Reshaping a nanobody against a Drosophila TsetseEP domain-containing protein

The target is the TsetseEP domain-containing protein from Drosophila: MWRLVLLLSILQSAYTNPITPCEKLHTVMVLEITAFTKKALNEGVELLQRVIDNAELLELSDIDRIMLEQFAEFIESRRHAVDSEELSDLLEELVELLDLEDVSQELDECENPVAKLLRQYGFDTFEKNLEKQLRTFIERTEYHVEAYLKRQYAKDSEMPTWFTEFQKENDIERKYLMFLEVLENIDC

The starting binder, a nanobody numbered sequentially along its chain, is: QVQLVESGGGLVQAGASLRLSCAASGSSVNSRLGLMGWYRQAPGKQRELVAAIRSSSGRTNYADSVKGRFTISRDRAKNMVYLQMNSLKPEDTAVYYCNFVDLRVFDFKESWGQGTQVTVSS

The predicted pose of the binder on its target:
Amino acid sequence: MWRLVLLLSILQSAYTNPITPCEKLHTVMVLEITAFTKKALNEGVELLQRVIDNAELLELSDIDRIMLEQFAEFIESRRHAVDSEELSDLLEELVELLDLEDVSQELDECENPVAKLLRQYGFDTFEKNLEKQLRTFIERTEYHVEAYLKRQYAKDSEMPTWFTEFQKENDIERKYLMFLEVLENIDC
Amino acid sequence: QVQLVESGGGLVQAGASLRLSCAASGSSVNSRLGLMGWYRQAPGKQRELVAAIRSSSGRTNYADSVKGRFTISRDRAKNMVYLQMNSLKPEDTAVYYCNFVDLRVFDFKESWGQGTQVTVSS
């Protein structure tokens, strides 16, 4: 929600005033999460578009048609999204739309036709790529935070303690949530 | 689990109006991907979608046979869904069912009411 305002403030400061090391780290963290978010959304849009394109000749129920309408609306929303808050809201919507947080693993024989098209046209590849992108994002974050801490030596902040816990965490989805939390609470 | 209770059915003459109500309750009734709708089933026919309204956008869908005559609406605060039926015709005679669907693509879940009879005499 406040991410866009914070990003714009930091970038403007860089053009007019010297950036402190804390502000530089914050800027990099915002840029990394934004790049991850855009890439995830763009790949999601491509998947949803493939499903829509390949559903045109199928005889679908009214409910299945409504699901496809939701996909088309999502694609349109992505086309018009420009700021960080809009992108973040869309990522949350994509997560819900495709149930990405659930360890979904009931192969339901009565699975609806739209779900079957998603699986046929690359849902498993999309999930695998998303995980890979998340791991890359985490690795880049660790690199930048570690470099910052070596220079600043825990200067009256929670960052060294947070980073120790971040490195201990093995679940990449939990690491992502830890990143979002610290990003909201950074006080430079 | 969503529970649905319909009301407002009855016997009316052609050209009259009726308003059906559906009271919804349960933990997922306000799901962002929720779809509330009305279906009908005439004797000897398959159940058909009449109107639906999406929880998040408020966007509506109507069967061609009722466009311009029927209006679906929702009161989110009271968890009520309404079907205003104007210019009723004998062919609108059916049992009308309230329906809720959570439109999660991989975990599709549906709930139905018990139905309310609408009879339109000529």

All structures and all gains or losses in binding here are computed predictions, unconfirmed by experiment.

What happens when the starting binder takes L33->N and L35->Y, both in CDR1?

Prediction: Predicted affinity is much lower. In the starting design, which is the first baseline, binder L33 rests against target E96 and L97, and binder L35 against target I66. The variant cannot be placed reliably on the target, so its contacts are unknown. A polar amide and a bulky ring may be poor replacements for these leucines.

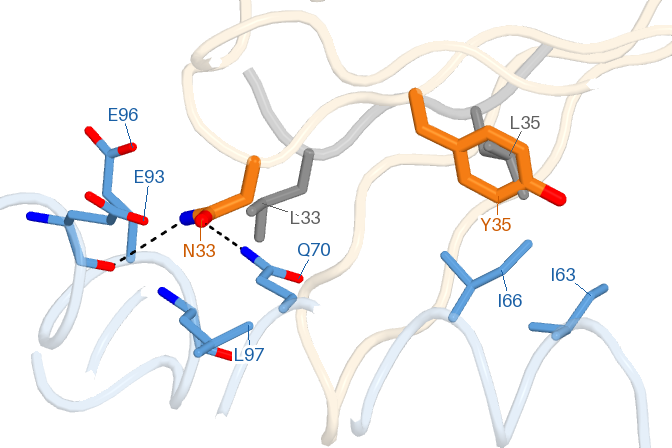
L33->N and L35->Y near target I66, E96 and L97, with old side chains gray, new ones orange and target residues blue. Each close-up shows one of several predicted models, with close polar atoms joined by dashes; the description keeps to bonds found in a majority of the models.

How does the binder fare with L33->I in CDR1 and R54->K in CDR2?

Prediction: The predicted effect is negative. Binder I33 still meets target E96 and L97. Binder K54 keeps the arginine's salt bridge to target E73, hydrogen bonds to Q70 and trades E69 for E93. Elsewhere, binder L49 leaves target D62 and binder N61 leaves target I66 and E69, suggesting that even conservative substitutions can shift how the nanobody sits.

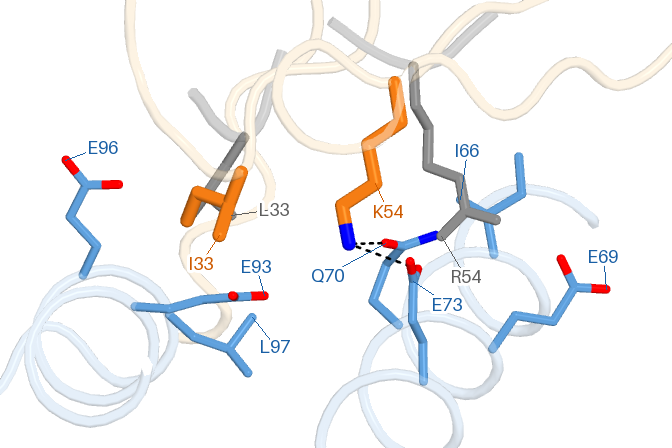
R54->K and L33->I beside target Q70, E73, E93 and L97.

What follows from R54->S in CDR2 together with V105->N in CDR3?

Prediction: This pair is expected to reduce affinity greatly. In the baseline, binder R54 forms salt bridges with target E69 and E73, while binder V105 lies against target V114, A115 and L118. No dependable binding geometry emerges for the variant. Losing a positive charge beside glutamates and putting an amide on a nonpolar patch are both plausible costs.

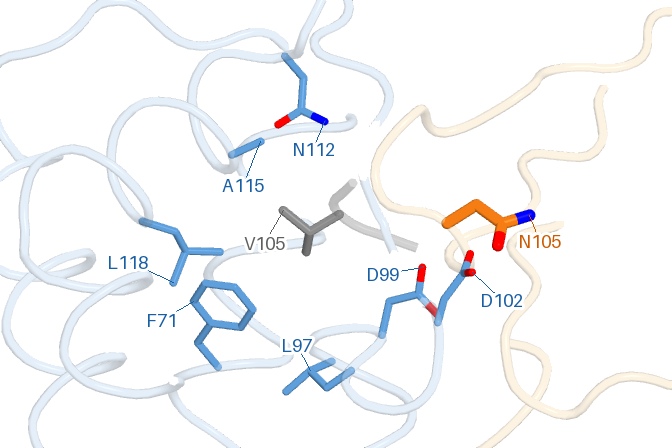
V105->N, laid onto the baseline's pose, near target N112, A115 and L118.

Suppose the binder carries R32->Q in CDR1 and V101->L in CDR3?

Prediction: The variant is computed to be strongly unfavorable. Binder R32 leans on target E93 and forms a salt bridge with E96, whereas the neutral Q32 only grazes E96. Binder L101 reaches target I63, where the valine had no steady partner. The lost charge or the extra bulk could be responsible, and this variant does not separate them.

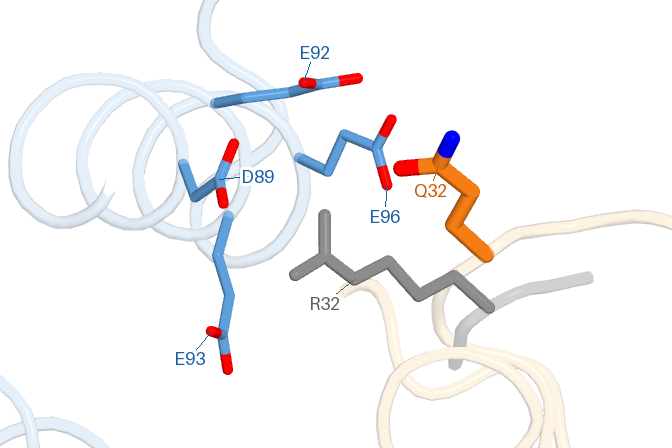
R32->Q beside target E92, E93 and E96.

What do L103->F and F106->L do in CDR3?

Prediction: Predicted affinity is far lower. Baseline L103 touches target M67, and binder F106 nestles among target L98, A115, L118, R119 and F123. The variant's placement is too uncertain to assign contacts. Its overall composition is unchanged, so it seems to matter where along the loop the aromatic ring sits.

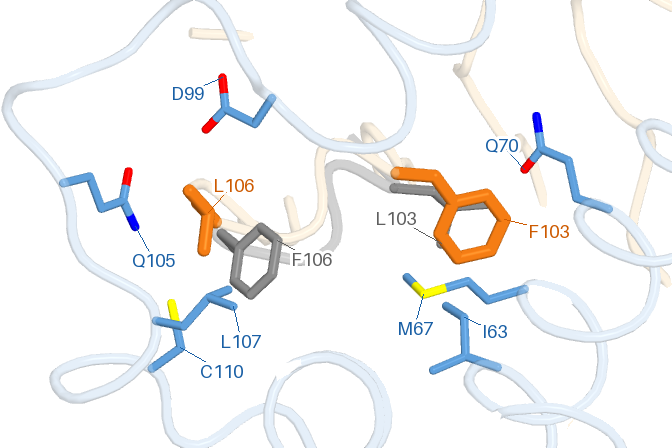
F106->L and L103->F with target I63, M67, Q105 and L107.

How do L33->F in CDR1 and E110->Q in CDR3 affect binding?

Prediction: They are expected to enhance affinity. Binder F33 keeps the leucine's contacts with target E96 and L97 and extends to E93, although binder R54 gives up its salt bridge to target E69. Binder position 110 has no steady contact before or after. The broader ring may help, as may removing a negative charge from a binder facing an acidic site. Both substitutions enter the baseline.

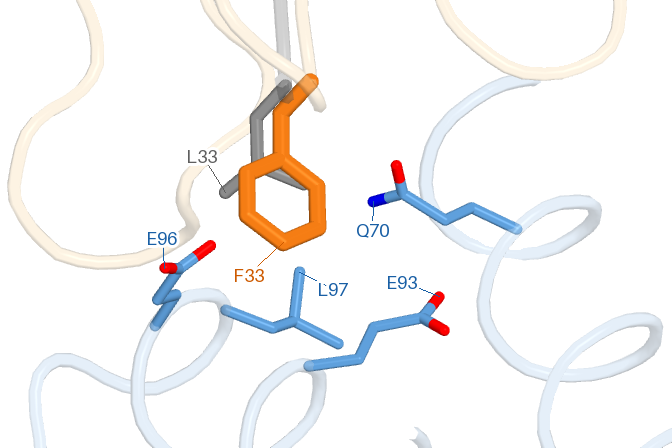
L33->F beside target E93, E96 and L97.

What comes of R54->N and R59->H, both in CDR2?

Prediction: The pair is computed to be unfavorable. Both binder arginines form salt bridges with target E73 in the baseline. Afterwards, binder N54 only brushes target Q70, and binder H59 offers target E73 a hydrogen bond. A new contact between binder V101 and target I63 apparently does not make up for the lost charge pairing.

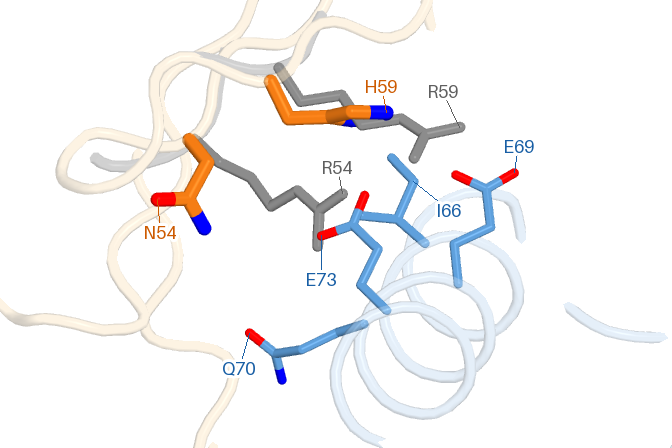
R54->N and R59->H near target I66, Q70 and E73.

What if F33->N in CDR1 accompanies R59->Y in CDR2?

Prediction: Predicted affinity is lower. Binder F33 covers target E93, E96 and L97, but the small, polar N33 scarcely reaches the surface. Binder Y59 lies against target E73 without the arginine's salt bridge. Binder V105 also loses a backbone hydrogen bond to target L97, and binder D107 comes near the like-charged target D102, so the cost may be spread across the interface.

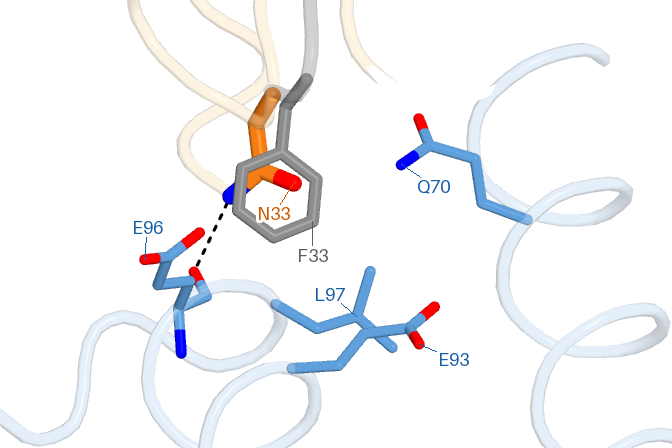
F33->N beside target Q70, E96 and L97.

How does R59->Y in CDR2 combine with L103->R in CDR3?

Prediction: The predicted effect is strongly negative. Baseline L103 sits loosely among target I63, I66, M67, Q70 and L97, and binder R59 pairs with target E73. The variant settles into no trustworthy arrangement. A long, charged side chain probably fits poorly in the mostly nonpolar space around binder position 103, though the tyrosine may contribute.

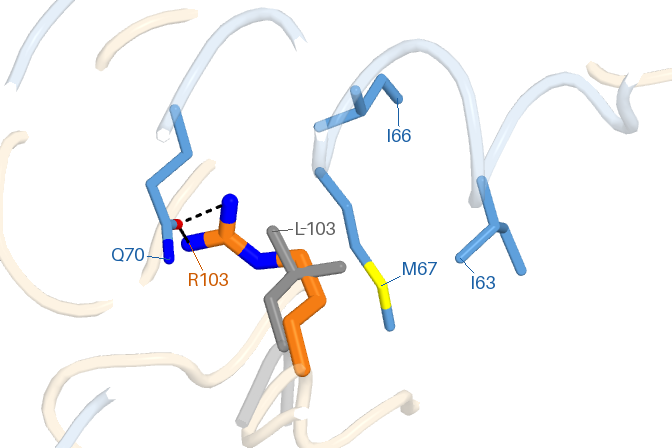
L103->R among target I63, I66, M67 and Q70.

What is the effect of L35->Y in CDR1 with L103->I in CDR3?

Prediction: Affinity is expected to fall sharply. Binder Y35 stays on target I66 and adds a hydrogen bond to Q70. Binder I103 meets target I63, I66 and M67 more closely than the leucine, and its backbone bonds to Q70. Meanwhile, binder V105 loses its backbone bond to target L97, and binder F108 leaves target M67. With gains as well as losses, the contacts do not explain so large a drop.

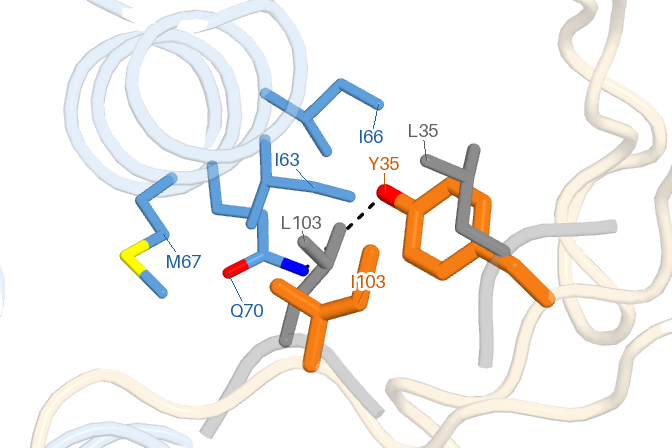
L103->I and L35->Y near target I63, I66, M67 and Q70.

Where do S57->N in CDR2 and F108->K in CDR3 take the design?

Prediction: Predicted affinity is higher. Binder N57 hydrogen bonds to target E73, where the serine had no lasting contact. Binder K108 retains the phenylalanine's contacts with target I63 and M67 and adds a salt bridge to D64. Lysine plausibly suits this spot because its hydrocarbon stem can cover nonpolar residues while its tip reaches an acid. Either substitution could supply the gain, and both join the baseline.

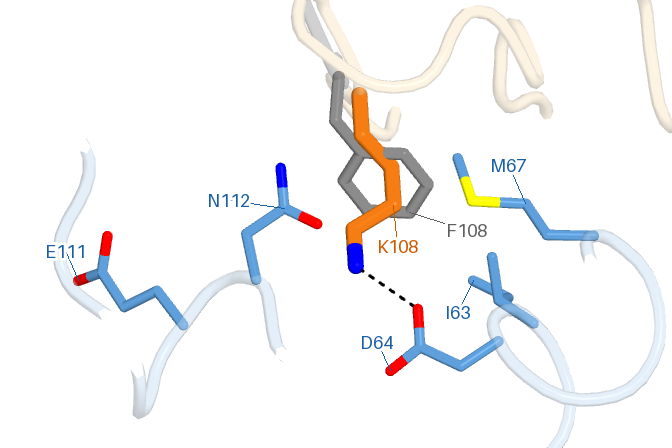
F108->K beside target I63, D64 and M67.

What happens with R59->S in CDR2 and L103->E in CDR3?

Prediction: These substitutions are expected to reduce affinity. Binder S59 hardly reaches target E73, and binder R54 also loses its salt bridge there. Binder position 103 shifts from target Q70 to I63 and M67, with the glutamate hydrogen bonding to the M67 backbone. Likely costs are the lost pairing with target E73 and an acid placed against nonpolar side chains.

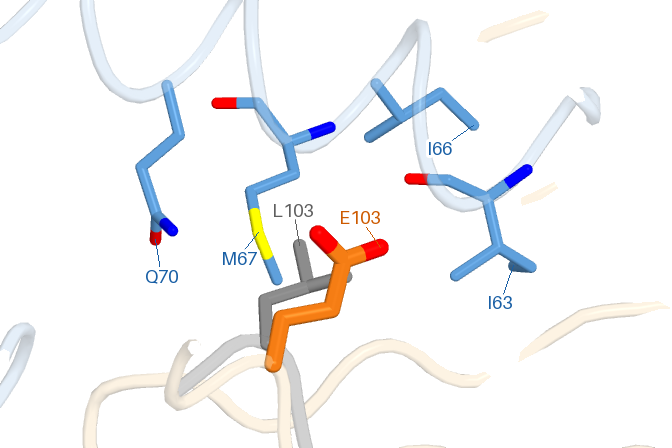
L103->E among target I63, M67 and Q70.

How does the binder respond to L35->R in CDR1 and R104->N in CDR3?

Prediction: The result is computed to be highly unfavorable. In the baseline, binder L35 contacts target I66 and binder R104 lies along target E96. The modelled complex is too doubtful to show what replaces these contacts. Arginine may be a poor neighbor for the target isoleucine, and asparagine may be too short to reach the glutamate.

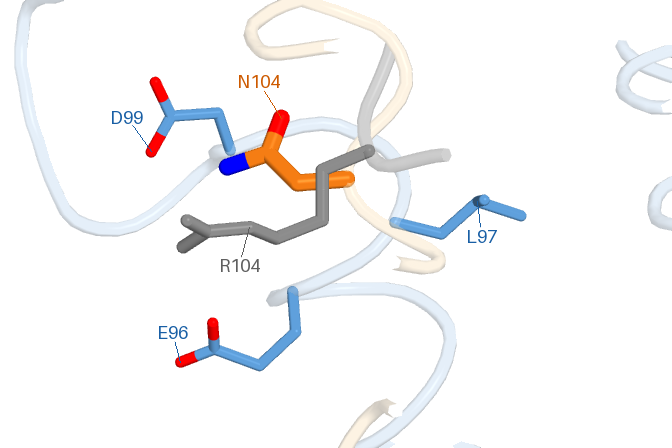
R104->N near target E96, L97 and D99.

What results from R59->N in CDR2 and V105->P in CDR3?

Prediction: The predicted effect is positive. Like the valine, binder P105 contacts target F71, V114, A115 and L118 and makes a backbone hydrogen bond to N112. It gains target M67 but gives up L98 and the backbone bond to L97, as proline has no amide hydrogen to donate. Binder N59 trades a salt bridge for a faint touch on target E73. Proline may hold the loop in a useful shape, though its share is not isolated. Both substitutions pass into the baseline.

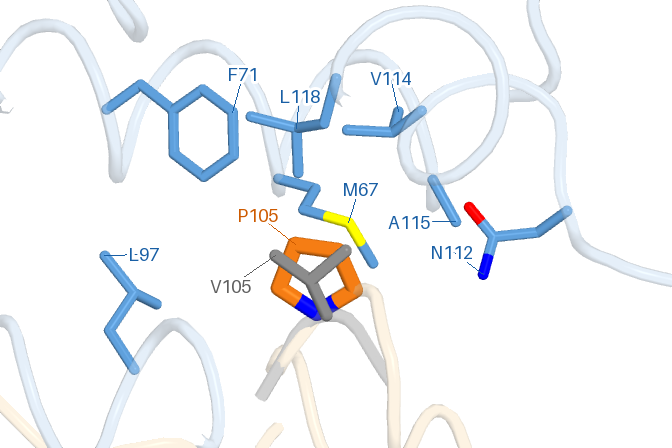
V105->P among target M67, F71, V114 and L118.

What does R32->Q in CDR1 do alongside D107->E in CDR3?

Prediction: Predicted affinity is about the same, and the baseline stays. Binder Q32 replaces salt bridges to target E93 and E96 with a hydrogen bond to E96. Binder E107 approaches the like-charged target D99, where the aspartate had no steady contact, and binder K108 loses target D64 and M67. These contacts would suggest a loss, so they leave the result unexplained. It hints that V101->L mattered in the earlier R32->Q variant, although the baseline has since changed.

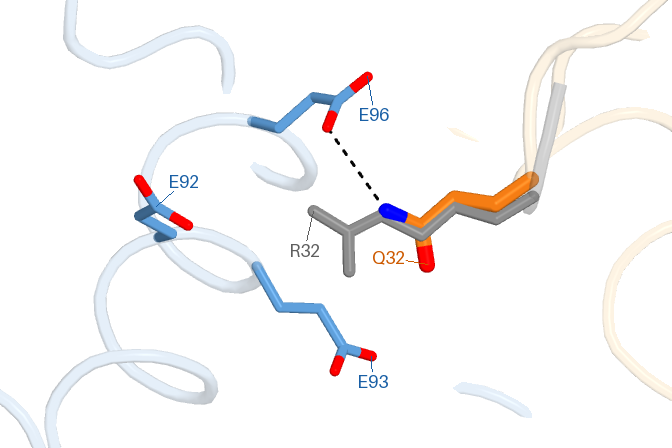
R32->Q near target E92, E93 and E96.

How do A52->W in CDR2 and F106->Y in CDR3 play out?

Prediction: The predicted effect is roughly neutral. Binder W52 lies against target D62 and I66, where the alanine only skims I66. Binder Y106 keeps target A115, L118 and F123 but loses L98 and R119, and binder N57 no longer bonds to target E73. The gains and losses may cancel, and neither substitution is kept.

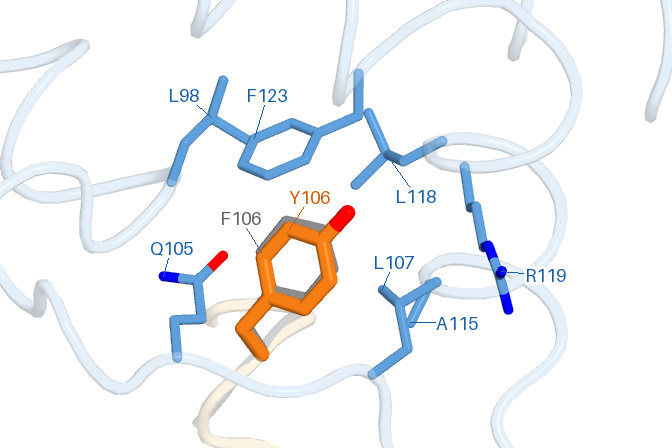
F106->Y among target L98, A115, L118 and F123.

What if the binder takes F33->H in CDR1 and F106->L in CDR3?

Prediction: The combination is computed to be unfavorable. Binder H33 stays on target E96 and L97 and hydrogen bonds to Q70, but loses E93. Binder L106 keeps target A115, L118 and F123, exchanging L98 and R119 for target L107. A more polar ring at one site and a smaller side chain at the other may each fit less well than phenylalanine.

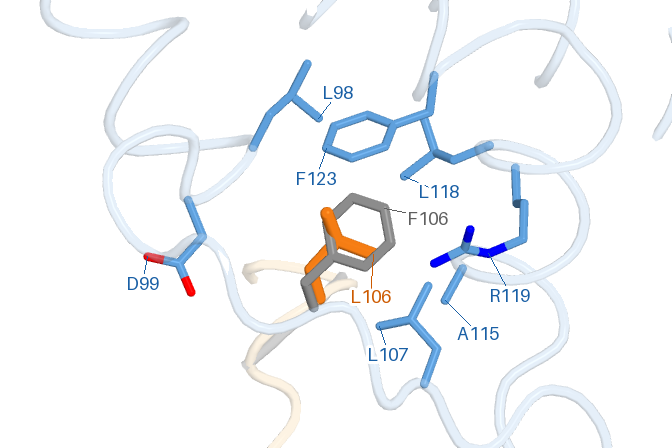
F106->L among target L98, L107, L118 and F123.

What happens when P105->V and K108->F restore two starting residues in CDR3?

Prediction: Predicted affinity is lower. Binder V105 regains its backbone bond to target L97 but lacks the proline's contact with M67. Binder F108 rests on target I63 and M67 and cannot form the lysine's salt bridge to D64. This supports the value of proline and lysine as a pair, without showing which matters more.

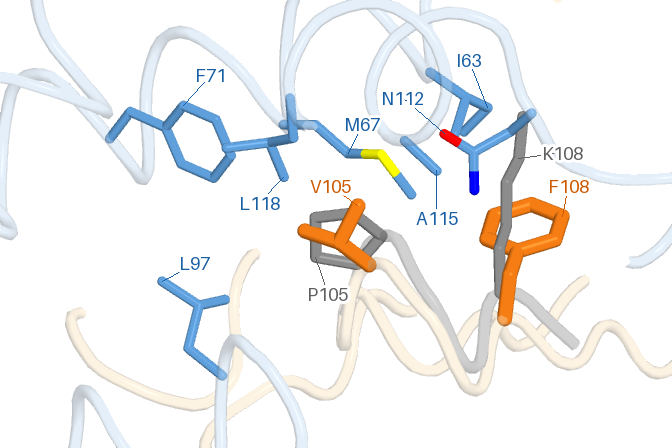
P105->V and K108->F near target I63, M67, F71 and L97.

The best design carries L33->F, S57->N, R59->N, V105->P, F108->K and E110->Q. Its predicted affinity is far higher than that of the start, and its interface is modelled with confidence. Its sequence is: QVQLVESGGGLVQAGASLRLSCAASGSSVNSRFGLMGWYRQAPGKQRELVAAIRSSNGNTNYADSVKGRFTISRDRAKNMVYLQMNSLKPEDTAVYYCNFVDLRPFDKKQSWGQGTQVTVSS

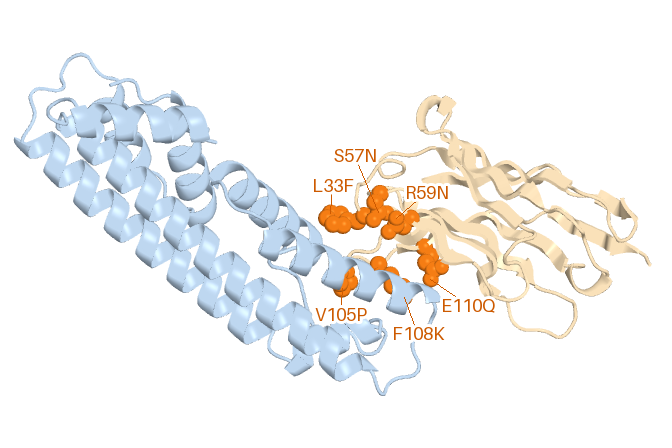
The final complex, with the target pale blue, the binder pale orange and side chains that differ from the start as orange spheres.

The predictions favor a binder that covers this target's nonpolar helical surfaces and meets selected acids with positive or hydrogen-bonding groups. Because substitutions come in pairs, the preferences of single positions are inferences. In CDR3, the favored residues are P105 against target M67, F71 and V114, and an aromatic ring at 106 against target A115, L118 and F123. In CDR1, they are F33 across target E93, E96 and L97, and L35 on target I66. Binder R54 and N57 suit target E73, and binder K108 suits target D64, while the arginines at binder positions 32 and 59 appear replaceable in some settings.

The predictions argue against asparagine at binder positions 33 or 105, tyrosine or arginine at 35, leucine at 106, and replacing R54 or L103. They also give no reason to pursue extra contacts for their own sake, since a variant can add them and still have much lower predicted affinity.